# Designing a minibinder against a ROK family protein from Bacilli

Target sequence: MRGRGLNYICFDIGGTFVKHAVVEANGNILTQDVLPTVHETKDLFVSSLLHIITQYEKNYEVSGIGVSMPGVVDPKVGISITAGAIYSLYGENILEALREAVPYPVTIENDANCALLAEKLNGKAVGNKDVVLLTIGTGIGGAIMVNGQLIHGSQFKSGEFGMMRINHSTNPHQTLHESASTTALVQSYQDHFGKDETINGKEIMMRMRQDEAVEQVVRKWTENIAVAIFNIAAFMNPEKILIGGGISADPLLLPMIMDAAQQNIHWQDFGVPIEICAHKNNAGLLGALYCLLQEPETIKN

Starting binder: ERLFTADDLAFYKEVYADKSLEEIKALFLAAAEAYLSGDSDDGDGGWDPEDEEFARQLLDNDWDELLARR

All structures and outcomes here are computed predictions that only experiments could confirm.

## Round 1

Problem: Binder alanine 31, which grazes target Thr16, goes to glutamate, and glutamate 50, hydrogen-bonded to target Gln32, to arginine. What follows?

Solution: The rank is about level, so the parent sequence stays. Glu31 only brushes the target and Arg50 loses the hydrogen bond, which appears dispensable.

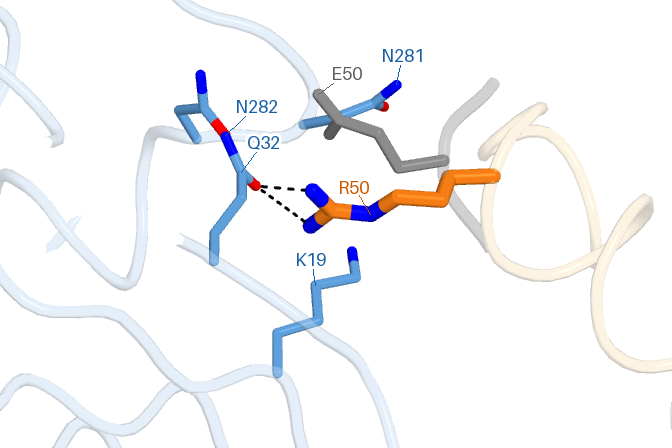
Glutamate 50 to arginine near target Gln32 and Asn281, with the old side chain gray, the new orange and target residues blue. Each close-up shows one of several predicted models, with close polar atoms joined by dashes; the discussion ignores those that don't recur across predictions.

## Round 2

Problem: Binder phenylalanine 11 rests against target Ser47, Ser48 and His51, and glycine 43 skims target Thr138. What if both become lysine?

Solution: The variant ranks lower and is dropped. Lys11 and Lys43 form salt bridges with target Asp33 and Asp12, respectively, but the binder shifts and its Tyr12 leaves target Pro36. The new charge pairs may pull it from a better fit.

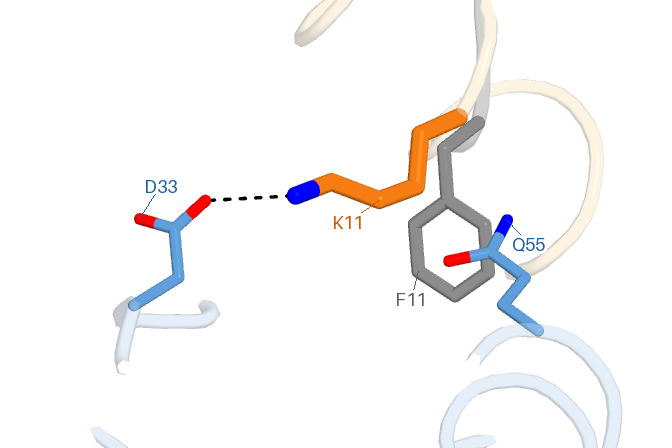
Phenylalanine 11 to lysine near target Asp33 and Gln55, with the old binder overlaid on the new pose.

## Round 3

Problem: Binder tyrosine 12 contacts target Pro36 and Val38 and hydrogen-bonds to the Pro36 backbone, while tyrosine 16 grazes target Thr37 through Glu40. How do tyrosine 12 to isoleucine and tyrosine 16 to glycine fare?

Solution: Binding is far less likely, by the model, and no reliable complex emerges. Losing Tyr12's ring and hydroxyl is a plausible cause, though neither mutation is tested alone.

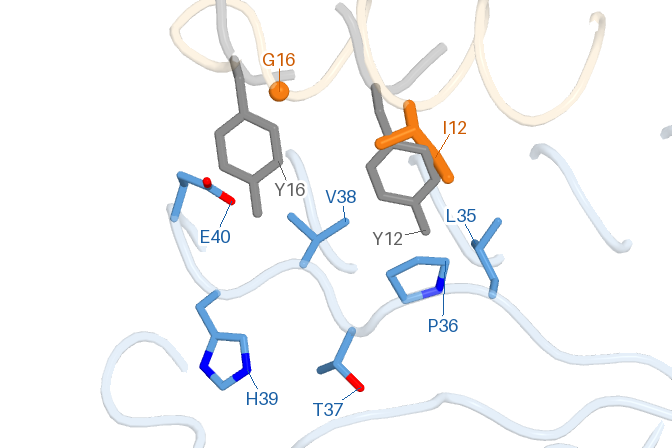
Tyrosine 12 to isoleucine and tyrosine 16 to glycine beside target Leu35 through Glu40.

## Round 4

Problem: What about binder phenylalanine 11 to glutamine, where the ring meets target Ser47, Ser48 and His51, with glycine 43 to serine beside target Thr138?

Solution: This pair ranks higher and gives the new parent sequence. Gln11 keeps the His51 contact, Ser43 still only skims Thr138, and binder Tyr16 now meets target Val38 and hydrogen-bonds to Glu40. The first helix may be seated better.

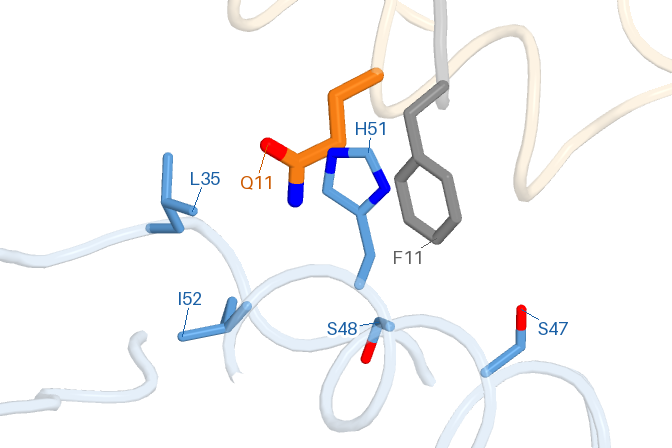
Phenylalanine 11 to glutamine near target Ser47, Ser48 and His51.

## Round 5

Problem: Binder tyrosine 16, touching target Val38, Glu40 and Leu44, goes to arginine, and glutamate 50, now without a steady partner, to leucine. What happens?

Solution: The design ranks lower and is set aside. Arg16 forms a salt bridge with Glu40 but loses Leu44, and binder Tyr12 loses its hydrogen bond. An exposed charge pair may not repay the lost aromatic packing.

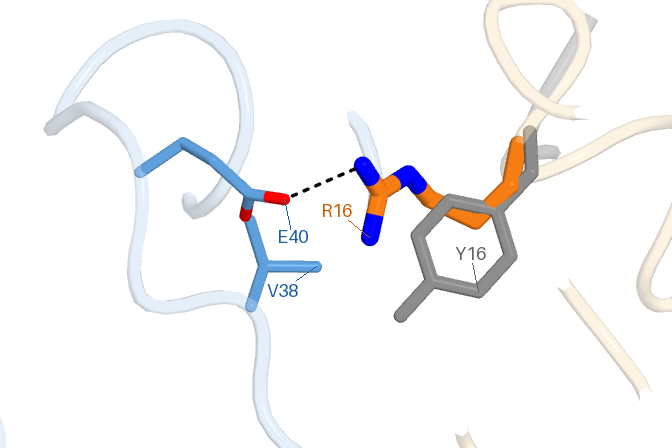
Tyrosine 16 to arginine near target Val38 and Glu40, with the old binder overlaid on the new pose.

## Round 6

Problem: Binder alanine 17 goes to glycine and glutamine 57 to serine, and neither original residue steadily touches the target. How does the design compare?

Solution: It is more likely to bind, by the model, and becomes the parent sequence. Neither new residue makes steady contact, though binder Phe4, Glu14 and Val15 gain target Pro36, His51 and Ser47, respectively. Any effect seems indirect.

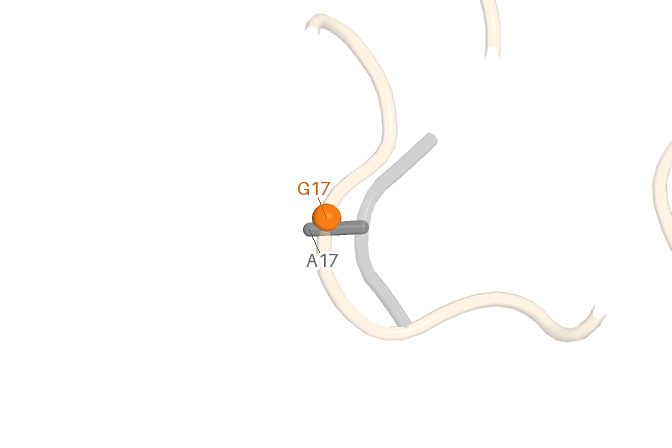
Alanine 17 to glycine, with no target residue close enough to draw.

## Round 7

Problem: Binder arginine 2 goes to methionine, glutamine 11 to serine, aspartate 41 to asparagine and tryptophan 47 to tyrosine. Their respective target partners include Asp33, His51, Ala85 and a patch of Lys202, Gly246, Ile247, Ala249 and Asp250. What results?

Solution: The variant ranks far lower. Ser11 hydrogen-bonds to His51, but the Asp33 salt bridge and Ala85 hydrogen bond vanish, and Tyr47 trades Ala249 and Asp250 for target Gly201. The lost polar links may matter, but no cause is isolated.

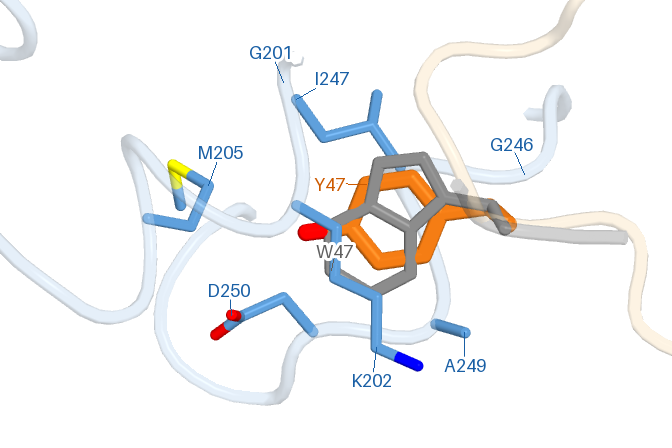
Tryptophan 47 to tyrosine near target Lys202, Ile247 and Ala249.

## Round 8

Problem: Binder phenylalanine 4 goes to isoleucine and tyrosine 12 to glutamate, both at target Leu35 and Pro36. Alanine 31, near target Thr16, goes to leucine, and tryptophan 47, on the target's Ile247 patch, to phenylalanine. Where does this rank?

Solution: It falls far below the parent sequence. Ile4, Glu12 and Leu31 make only glancing contact, while Phe47 keeps part of its patch. Stripping two rings from nonpolar Leu35 and Pro36 probably contributes.

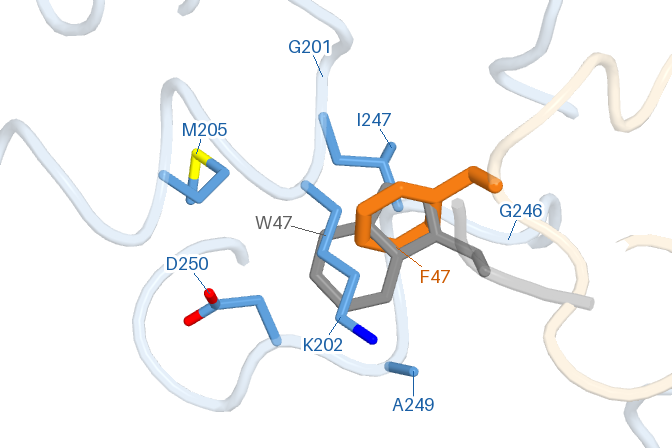
Tryptophan 47 to phenylalanine near target Lys202, Gly246 and Ile247.

## Round 9

Problem: Binder valine 15 goes to isoleucine, lysine 19 to aspartate, tyrosine 35 to tryptophan and glycine 45 to asparagine. On the target, the originals respectively touch the helix from Leu44 to His51, Glu40, the Thr16–Phe17 pair and the Lys202 backbone. What is the effect?

Solution: By the model, binding becomes much less likely. Trp35 keeps its partners, Ile15 retains only target Ser48, and Asp19 and Asn45 disengage. Binder Asp42 and Asp44 also lose hydrogen bonds, so their loop may need glycine's flexibility at 45.

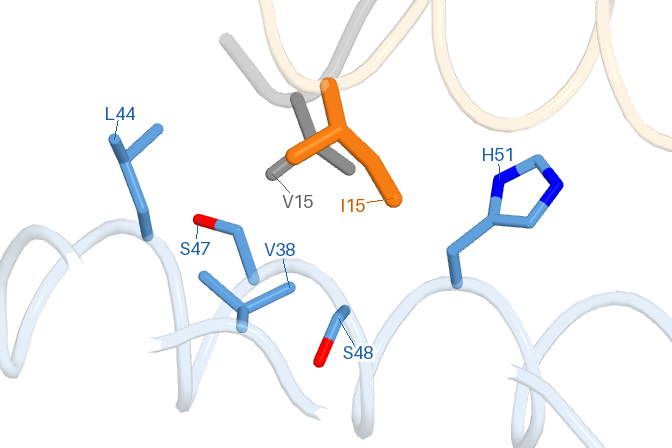
Valine 15 to isoleucine near target Leu44, Ser48 and His51.

## Round 10

Problem: Binder tyrosine 12 covers target Leu35, Pro36 and Val38, while tyrosine 35 and alanines 31 and 55 lie around target Thr16 and Phe17. What if both tyrosines go to arginine and both alanines to glycine?

Solution: The result ranks far lower, with no dependable placement on the target. Lost aromatic packing and helices loosened by glycine could both contribute.

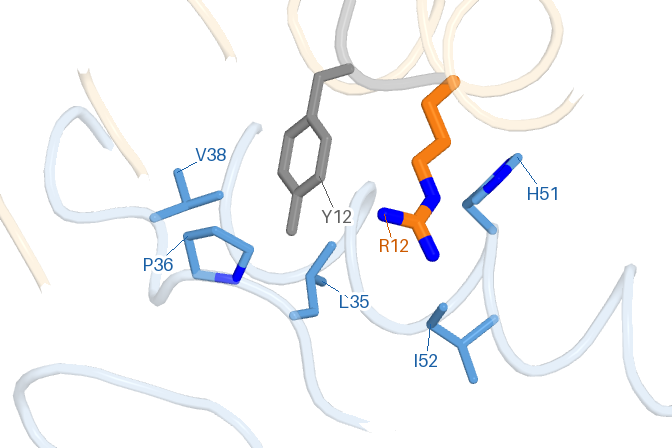
Tyrosine 12 to arginine near target Leu35, Pro36 and Val38.

## Round 11

Problem: Binder phenylalanine 4 goes to methionine, tyrosine 16 to arginine, tyrosine 35 to threonine and tryptophan 47 to tyrosine. The original rings lie against target Pro36, Val38, Phe17 and Ile247, respectively. How does the variant fare?

Solution: It is far less likely to bind, by the model. The binder shifts and all four of those contacts disappear. Arg16 pairs with target Glu40 and Thr35 hydrogen-bonds to target Thr16, apparently poor compensation for nonpolar packing.

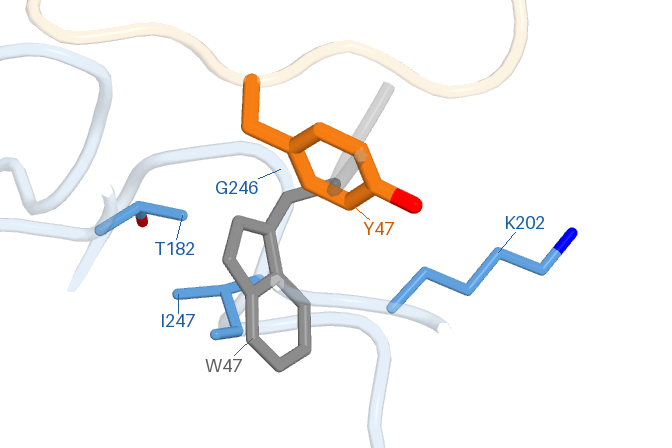
Tryptophan 47 to tyrosine near target Lys202 and Gly246, with the old binder overlaid on the new pose.

## Round 12

Problem: Binder valine 15, on the target's Ser48 helix, goes to isoleucine, and leucine 29, without steady contact, to valine. Serine 40, hydrogen-bonded to target Thr16, goes to alanine, and tryptophan 47, on the target's Ile247 patch, to tyrosine. What follows?

Solution: The set ranks higher, and all four mutations enter the parent sequence. Ile15 meets target Ser48 and His51, Ala40 gives up the hydrogen bond, and Tyr47 lies against target Gly201, Lys202, Gly246 and Ile247. New hydrogen bonds from binder Arg2 and Gly45 to the backbone of target Val34 and Gly201 may explain the gain. Earlier losses involving Ile15 or Tyr47 thus probably depend on the accompanying mutations.

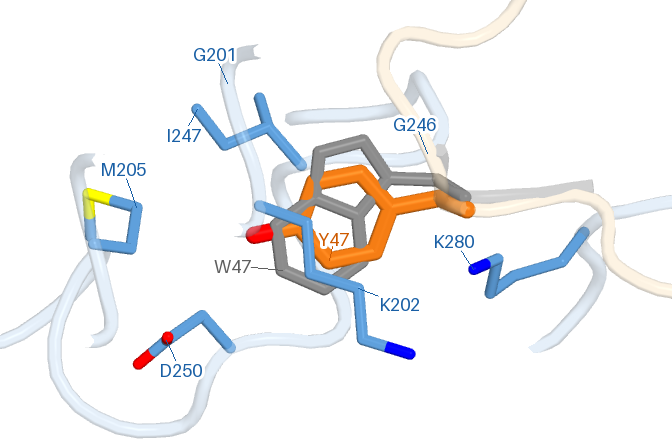
Tryptophan 47 to tyrosine near target Gly201, Lys202 and Ile247.

## Round 13

Problem: Binder aspartate 51, which touches target Phe17 and pairs with target Lys19, goes to proline, and arginine 70, without steady contact, to leucine. What happens?

Solution: The rank hardly moves, and the parent sequence is kept. Pro51 retains Phe17 without the salt bridge, which may be expendable or offset by a new one between binder Lys19 and target Glu40.

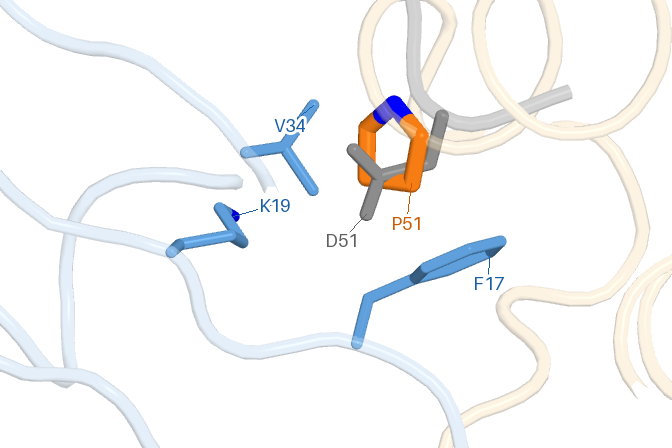
Aspartate 51 to proline near target Phe17, Lys19 and Val34.

## Round 14

Problem: Binder aspartate 8, against target Leu35, goes to phenylalanine. In the binder loop contacting target Gly201, Lys202, Gly246 and Ile247, aspartate 44 and glycine 45 go to glutamate and tyrosine 47 to threonine. Where does this rank?

Solution: It ranks far lower and yields no trustworthy complex. As in round 9, replacing Gly45 may distort the loop, and losing the ring at 47 could add to the cost.

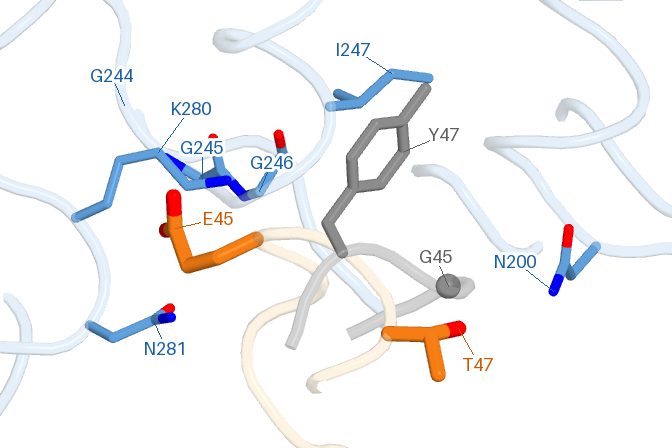
Tyrosine 47 to threonine and glycine 45 to glutamate near target Gly246 and Ile247, with the variant overlaid on the earlier pose.

## What this target wants

The best design comes from round 12, combines the mutations of rounds 4, 6 and 12, and ranks far higher than the start.

Final binder: ERLFTADDLAQYKEIYGDKSLEEIKALFVAAAEAYLSGDADDSDGGYDPEDEEFARSLLDNDWDELLARR

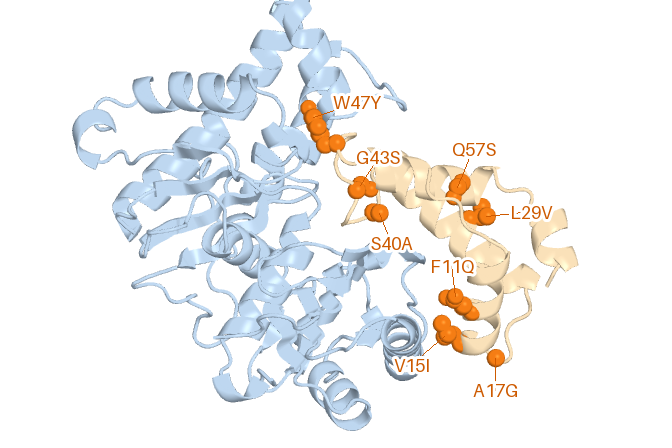
The final complex, with the target pale blue, the binder pale orange and side chains that differ from the start as orange spheres.

The predictions favor aromatic binder residues over the target's nonpolar surface: Phe4, Tyr12, Tyr16, Phe28 and Phe54 along target Val34 to Val38, and Tyr35 and Phe54 on target Phe17. Tyrosine at 12 and 16 adds hydrogen bonds. Binder Gln11 and Ile15 suit the target helix bearing His51, while binder Arg2 and Asp48 complement target Asp33 and Lys19.

In the binder's loop, they favor aspartates at 41, 42 and 44 and glycine at 45, all hydrogen-bonding to target backbone, with tyrosine or tryptophan at 47. They disfavor trading interface rings for charged or small side chains, or replacing Gly45, and new salt bridges alone promise no gain. Because every round combines mutations, these preferences for individual positions remain inferences.